# Side-chain replacements in a minibinder against the anti-sigma-B factor antagonist

The starting design is an 83-residue minibinder that lays its second and third helices against a largely helical surface of the anti-sigma-B factor antagonist. All structures and binding effects described here are computed, not measured.

Target sequence: MNINVDVKQNENDIQVNIAGEIDVYSAPVLREKLVPLAEQGADLRICLKDVSYMDSTGLGVFVGTFKMVKKQGGSLKLENLSERLIRLFDITGLKDIIDISAKSEGGVQ

Starting design: SPTLPRLKALLAEVKRNRAEGRGAEQEEVEEEHTQLALDALIGVNATIVRLEREGKDPKALRETKQLHRDFLKIFREMVMFNT

Folding the sequences together gives this model.
């Protein structure tokens, strides 16, 4: 169980950086940190650059976060997803529901 | 893995409960149904990948792909309902 969640907030902009593995063991911790942020109705951006693994339990956390943000009138964007993670969101249809972007390789060159 | 009729029944239950305004109990049921649907979508996709790799049963492949599309449609409704 190795997950690190770093939160930086500037007014209505919340940046979350997640590192490690999101699975049945770490998902409760992640949910406890994300739900209160989603409840603010802020603009929530979540960087997944350092997420090495995610399963369906992790997807469930992001579905719950998305629904809470929408309920509160905020926004959610997932950023810097690996090709493997994008495929996971794609096969479950979440790529068409949640605003998601792939890794941008270290800026342009 | 839930079958298509079971997923349709779950979606109908979610819609009925939202109309009745049963928030807290409804949220727990929706989370469980969401997790079931996610597991089903991942499992159906794994089956598609296996059938494509084996290349020996095109009818099963077509049917499994159709099932995946049907699950996607139902799951989108579950996620987007009343958001």
């Amino acid at each position: 169980m190795n997950i690190n969640v770093d939160v930086k907030q500037n007014e209505n902009d919340i940046q979350v950086n997640i590192a490690g593995e999101i699975d049945v063991y770490s998902a409760p911790v992640l949910r406890e940190k994300l739900v209160p942020l989603a409840e603010q109705g802020a603009d929530l951006r979540i960087c997944l650059k350092d997420v090495s693994y995610m399963d369906s339990t992790g997807l469930g956390v992001f579905v719950g976060t998305f629904k809470m943000v929408k309920k509160q009138g905020g926004s959610l964007k997932l950023e810097n997803l690996s090709e493997r993670l994008i495929r996971l969101f794609d096969i479950t249809g979440l790529k068409d529901i949640i605003d998601i972007s792939a890794k941008s390789e270290g800026g342009v060159q | 893995s839930p079958t298509l009729p079971r997923l349709k029944a779950l979606l109908a239950e979610v819609k009925r409960n939202r109309a009745e305004g049963r928030g807290a109990e409804q949220e727990e049921v929706e989370e469980e149904h969401t997790q079931l649907a996610l597991d089903a979508l991942i499992g159906v996709n794994a089956t598609i990948v296996r059938l494509e790799r084996e290349g020996k049963d095109p009818k099963a492949l077509r049917e499994t792909k159709q099932l995946h599309r049907d699950f996607l449609k139902i799951f989108r409704e579950m996620v987007m309902f009343n958001t």

On binder helix 2, L38, L41 and I42 gather around target T92, with L38 also reaching target L59 and I42 reaching target S56 and L88. Q35 and D39 hydrogen-bond to target S56, T34 meets target V63, and N45 rests against target I91. E30 forms a salt bridge with target K67, which also lies near the like-charged R18 of binder helix 1.

On binder helix 3, H68 hydrogen-bonds to the backbone of target I91, while L72, F75, R76, V79 and M80 cover a mostly nonpolar stretch comprising target T92, L94, I97, V63 and F66.

Each variant is made from, and compared with, the best design so far, called the reference. Residues belong to the binder unless marked as the target's.

## Variant 1

A24->K leaves predicted binding essentially unchanged, and the starting design remains the reference. Neither side chain at this helix 2 position makes a lasting contact with the target, so the added charge has no evident partner there.

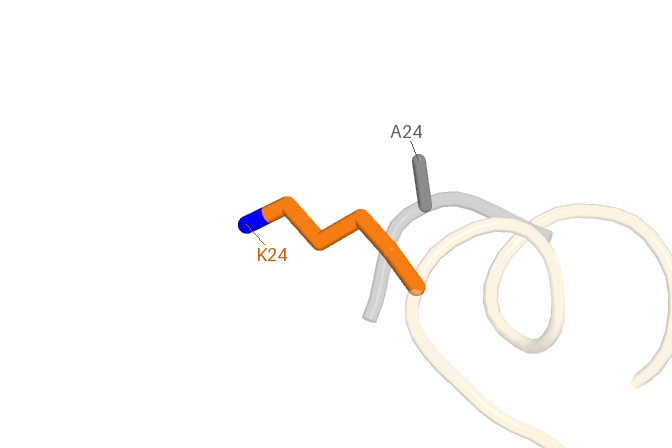
A24->K, with the old side chain gray and the new one orange; target residues, blue in close-ups, are too distant to appear here. The close-ups each come from a single predicted structure, whose polar contacts are dashed; some don't hold up in repeat predictions, and the text doesn't count them.

## Variant 2

L41->Y is predicted to weaken binding sharply. Leucine lies against target T92, and tyrosine extends that contact to target I91. Touching more of the target is therefore not enough; the rigid, hydroxyl-bearing ring may fit this site less well than an aliphatic chain.

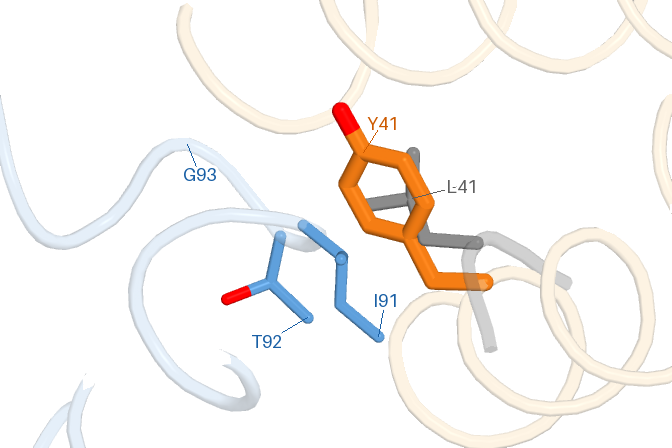
L41->Y beside target I91, T92 and G93.

## Variant 3

V14->I + E27->D + N45->D outperforms the reference in silico, and all three replacements are carried forward. D45 keeps the contact with target I91 and adds a salt bridge to target R87, supplying complementary charge with little change in shape. Position 14, on helix 1, stays off the target, and position 27, on helix 2, loses a faint contact with target K71.

The new salt bridge plausibly explains the gain, although it is not tested alone. The improvement comes despite E30 separating from target K67 and T34 loosening from target V63.

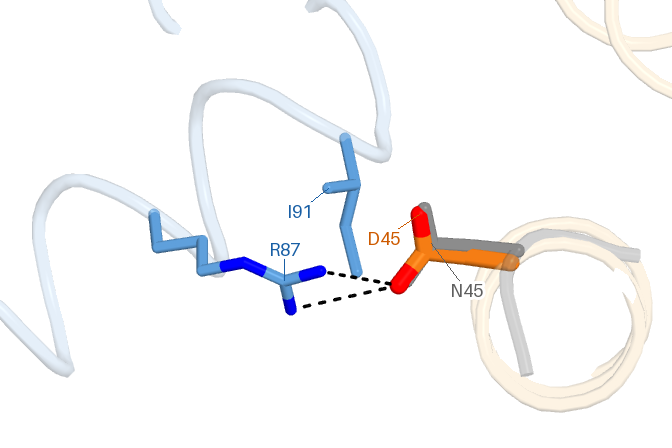
N45->D with target R87 and I91.

## Variant 4

Q35->E + R76->E + M80->F underperforms by a wide margin in silico. Glutamate cannot donate hydrogen bonds as the glutamine amide does, and position 35 loses its bonding to target S56. E76 only grazes target I97, against which arginine rested, and F80 gives up methionine's contacts with target F66, K70 and I97. Losses on either helix could contribute.

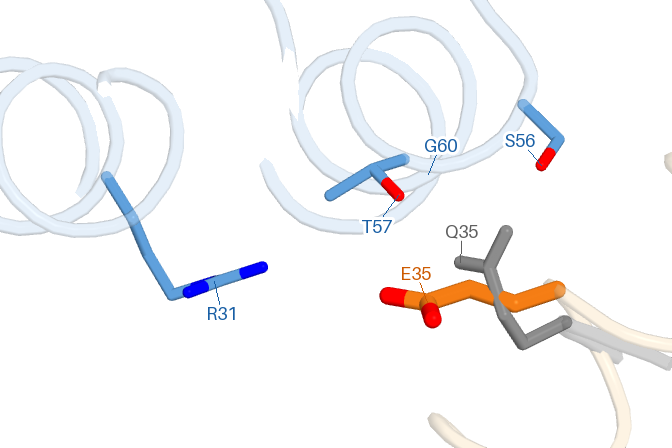
Q35->E near target R31, S56, T57 and G60.

## Variant 5

With D39->A + L41->I + H68->I, binding is predicted to weaken greatly. Nonpolar side chains remove the hydrogen bonds from D39 to target S56 and from H68 to the backbone of target I91. I41 meets target I91 as well as T92, while F75 parts from target L94. New hydrogen bonds from R69 to the target backbone apparently fail to compensate.

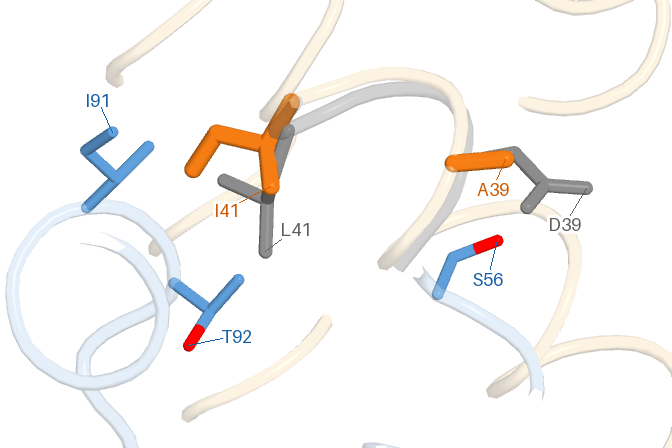
L41->I and D39->A with target S56, I91 and T92.

## Variant 6

T34->S + L38->W + F75->Y strongly underperforms in silico. W38 retains leucine's contacts with target L59 and T92 and spreads onto target D55 and S56. Its bulk may displace its neighbours, since I42 and Q35 each lose an interaction with target S56. Meanwhile, the more polar Y75 keeps target T92 but loses target L94, and S34 drops threonine's faint contacts.

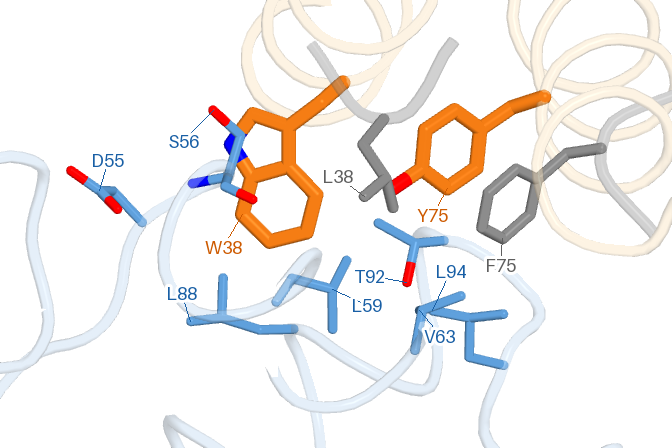
L38->W and F75->Y among target residues including D55, S56, L59, T92 and L94.

## Variant 7

D45->N + L72->D + V79->I is predicted to weaken binding substantially. Neutral N45 forfeits the salt bridge to target R87. D72 only skims target T92, where leucine fitted closely, perhaps because a carboxylate is costly to bury, and nearby H68 loses its hydrogen bond. I79 trades target F66 for target K67. The individual effects cannot be separated here.

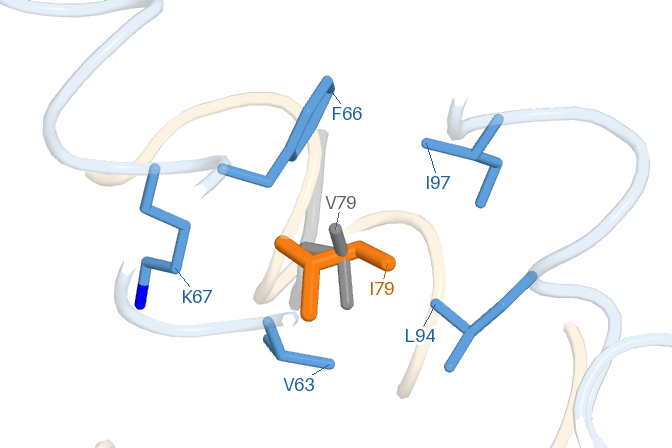
V79->I with target V63, F66, K67, L94 and I97.

## Variant 8

In silico, L72->N + M78->W + M80->R underperforms severely. N72 exchanges nonpolar contact with target T92 for a hydrogen bond to the backbone of target I91. Further along helix 3, position 78 loses its backbone hydrogen bond to target K67, and R80 keeps target I97 but releases target F66 and K70. The new polar bond seems a poor return for these losses.

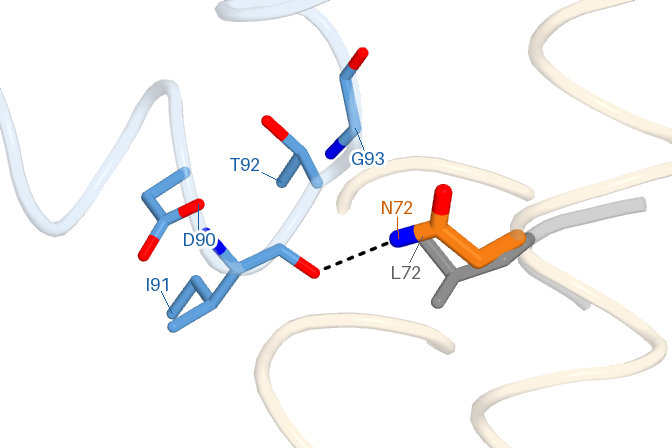
L72->N beside target D90, I91, T92 and G93.

## Variant 9

For L38->F + D39->R + L72->G, the prediction is much weaker binding. F38 adds contact with target S56, but R39 loses aspartate's hydrogen bond to that serine, and glycine leaves no side chain to cover target T92. I42 also leaves target L88 and the D45 salt bridge breaks, suggesting that helix 2 sits differently.

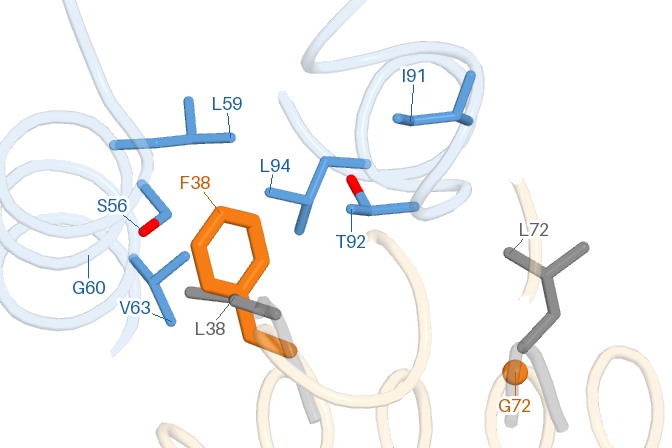
L38->F and L72->G with target residues including S56, L59 and T92.

## Variant 10

N82->I performs on a par with the reference in silico and is not retained. In the binder's terminal loop, neither residue engages the target steadily, so the extra hydrophobic surface appears to go unused.

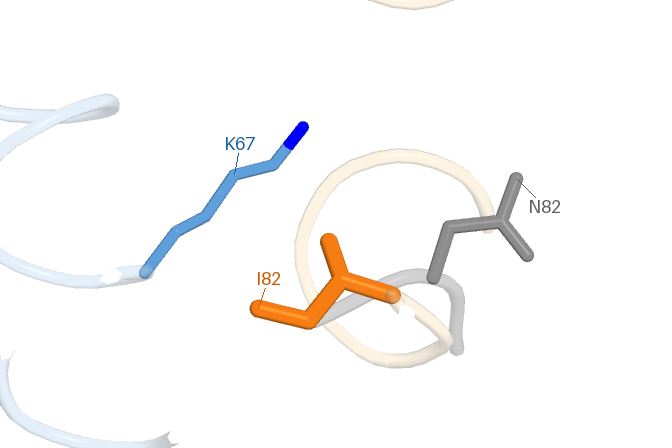
N82->I near target K67.

## Variant 11

D45->G + L72->F + T83->L is predicted to weaken binding greatly. Glycine removes the salt bridge to target R87 and most contact with target I91, and it generally destabilizes helices. F72 keeps target T92 and adds target G93, the previously free position 83 brushes target K70, and M80 loses target I97. The loss of aspartate is a plausible cause, though not an isolated one.

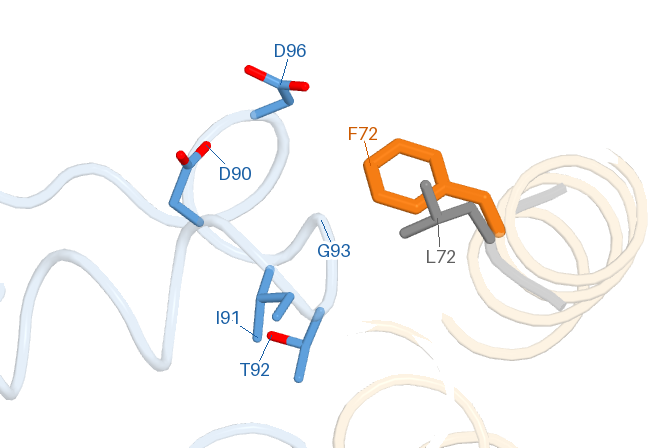
L72->F with target D90, I91, T92, G93 and D96.

## Variant 12

D39->E + L41->Y + V49->L heavily underperforms in silico. E39 conserves the charge but loses the hydrogen bond to target S56, suggesting that length matters. Y41 stays on target T92 and hydrogen-bonds to the backbone of target I91, while L49 loses valine's slight contact with target R87. D45 disengages from target R87 and I91. Tyrosine, already unfavorable alone, may account for much of the decline.

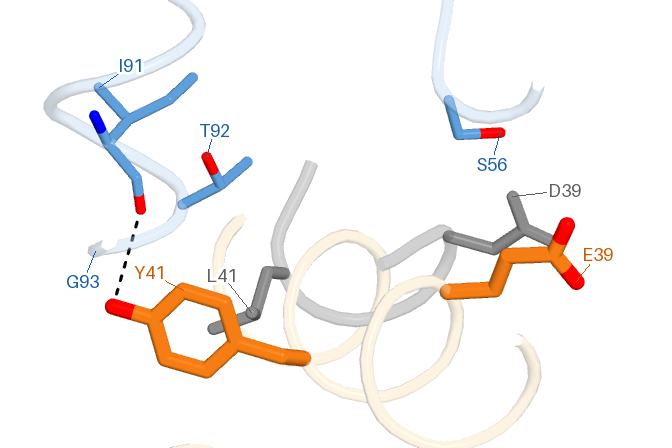
L41->Y and D39->E beside target S56, I91, T92 and G93.

## Variant 13

S1->G + A60->R + V79->I makes no appreciable difference to predicted binding, so the reference stands. Positions 1 and 60 lack stable target contacts before and after. I79 meets target V63, F66 and I97 just as valine does, suggesting that this nonpolar patch has room for a slightly larger branched residue.

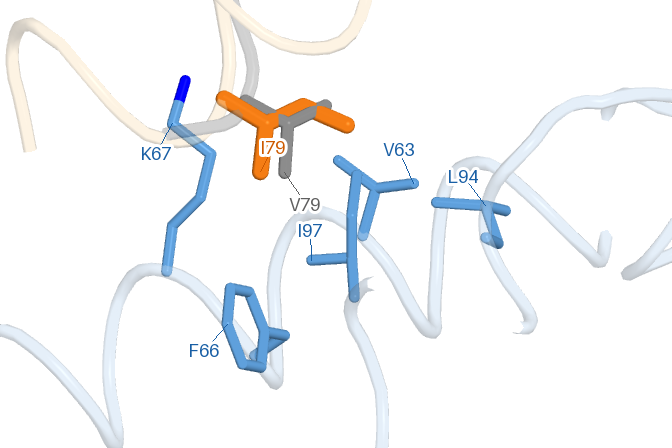
V79->I among target V63, F66, K67, L94 and I97.

## Variant 14

Under Q35->A + L41->F + L72->A, binding is predicted to weaken sharply. Without the glutamine amide, position 35 bonds to target S56 only through its own backbone. F41 remains against target T92, but the short A72 no longer reaches it. New salt bridges, from E30 to target K67 and from binder E31 to target R31, apparently cannot offset the changes at the centre.

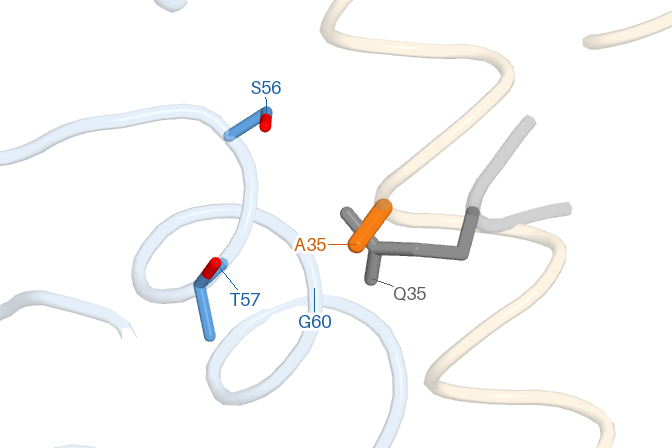
Q35->A with target S56, T57 and G60.

## Variant 15

N17->L is predicted to strengthen binding, and this variant becomes the reference. Neither residue at this helix 1 position holds a target contact, so direct interactions do not explain the gain. Elsewhere, E30 regains its salt bridge with target K67, T34 returns to target V63 and L38 reaches target S56, while V79 loses target V63 and M80 loses target F66. Leucine favors helices more than asparagine does and may subtly alter how the binder settles.

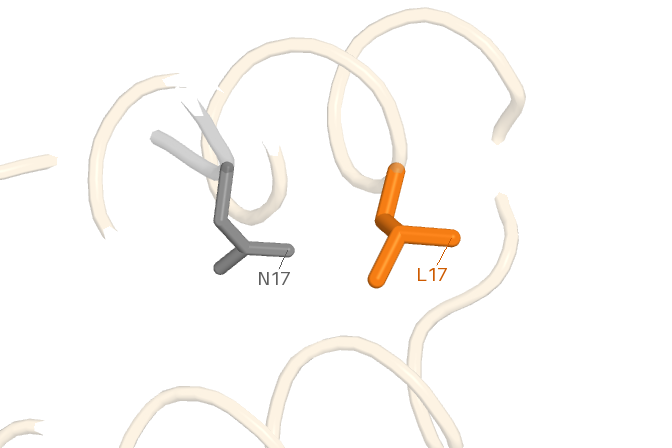
N17->L, with the old binder overlaid on the new pose and no target residue near enough to draw.

## Variant 16

E30->P + L38->I + L41->A greatly underperforms the new reference in silico. Proline removes the salt bridge to target K67 and may distort helix 2. I38 keeps target S56 and L59 but loses target T92, perhaps because it branches differently from leucine. A41 still touches target T92, though with a smaller side chain, and I42 loses target L88.

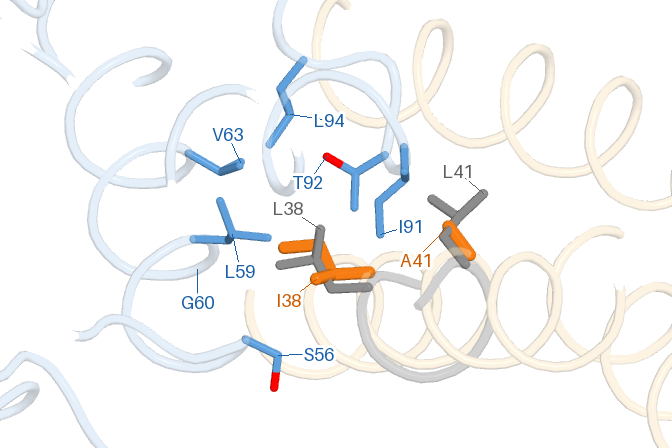
L38->I and L41->A with target residues including S56, L59, I91 and T92.

## Variant 17

V49->E + R76->K + M78->F roughly matches the reference in silico and is not kept. E49 turns a marginal contact with target R87 into a salt bridge, while E30 loses its bridge to target K67, so the two may cancel. K76 preserves the contact with target I97, presumably through its aliphatic stem, and F78 preserves both packing and backbone bonding to target K67.

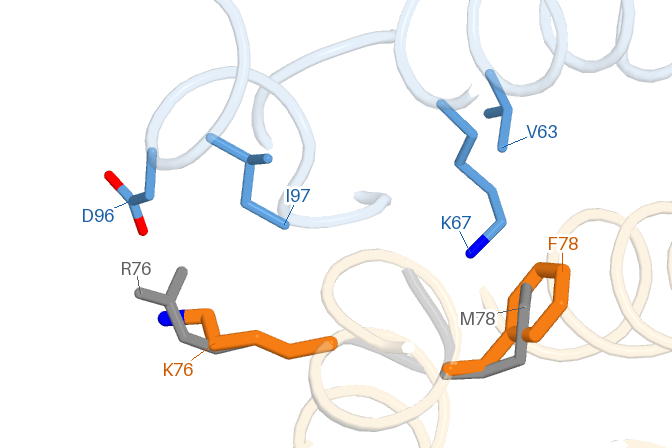
M78->F and R76->K with target V63, K67, D96 and I97.

## Variant 18

After M80->K, predicted binding is about the same, and the reference is unchanged. Lysine only grazes target I97, which methionine lay against, while D27 gains a salt bridge to target K71. Either the methionine contact contributes little or the distant gain balances its loss.

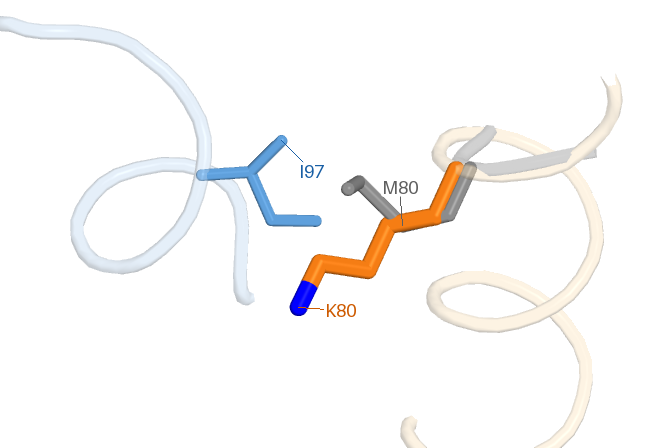
M80->K beside target I97.

## Variant 19

V79->I alone is effectively neutral in silico and is not adopted. Isoleucine keeps target F66 and I97 and adds target V63, but the backbone hydrogen bonds from positions 78, 79 and 81 to target K67 disappear. As in variant 13, the larger side chain seems tolerated without net benefit.

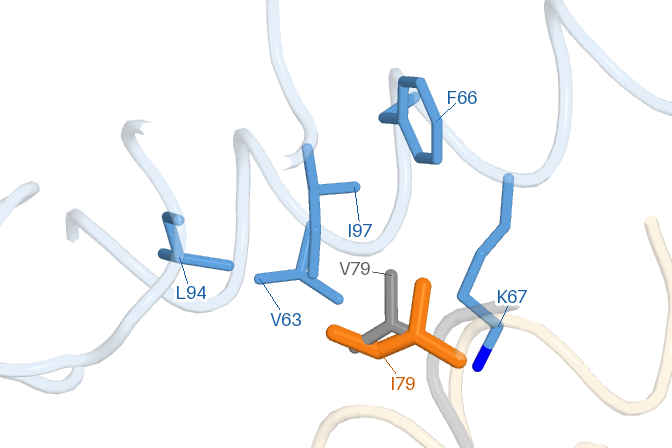
V79->I next to target V63, F66, K67, L94 and I97.

## The final design and what the target favors

The best design is variant 15, which carries V14->I + N17->L + E27->D + N45->D and far outperforms the starting design in silico.

Final design: SPTLPRLKALLAEIKRLRAEGRGAEQDEVEEEHTQLALDALIGVDATIVRLEREGKDPKALRETKQLHRDFLKIFREMVMFNT

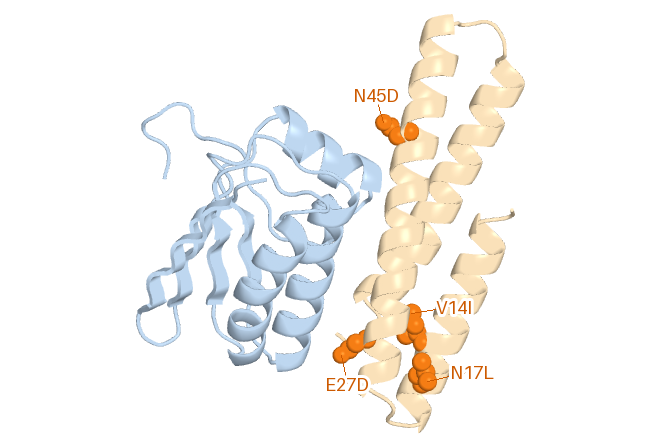
The final complex, with the target pale blue, the binder pale orange and side chains that differ from the start as orange spheres.

The predictions favor medium-sized aliphatic side chains around target T92, supplied by L38, L41, I42 and L72, with F75 on target L94. Every variant that alters one of these leucines fares far worse, whether the replacement is aromatic, small, polar or differently branched. Only L41->Y is tested alone, however, and I42 is never varied.

Around this centre, the predictions favor closely matched polar groups: the Q35 amide and short D39 carboxylate at target S56, H68 at the backbone of target I91, and an acidic D45 facing target R87. These preferences are inferred from combined replacements. Away from the interface, leucine is favored over asparagine at position 17.

The edge appears more permissive, accepting valine or isoleucine at position 79 against target F66 and I97, lysine at 76 or 80, and phenylalanine at 78. Overall, the predictions favor keeping the central leucines and their polar neighbours, and avoiding aromatic bulk at 38 and 41, small or polar residues at 72, and any trade of central packing for peripheral salt bridges.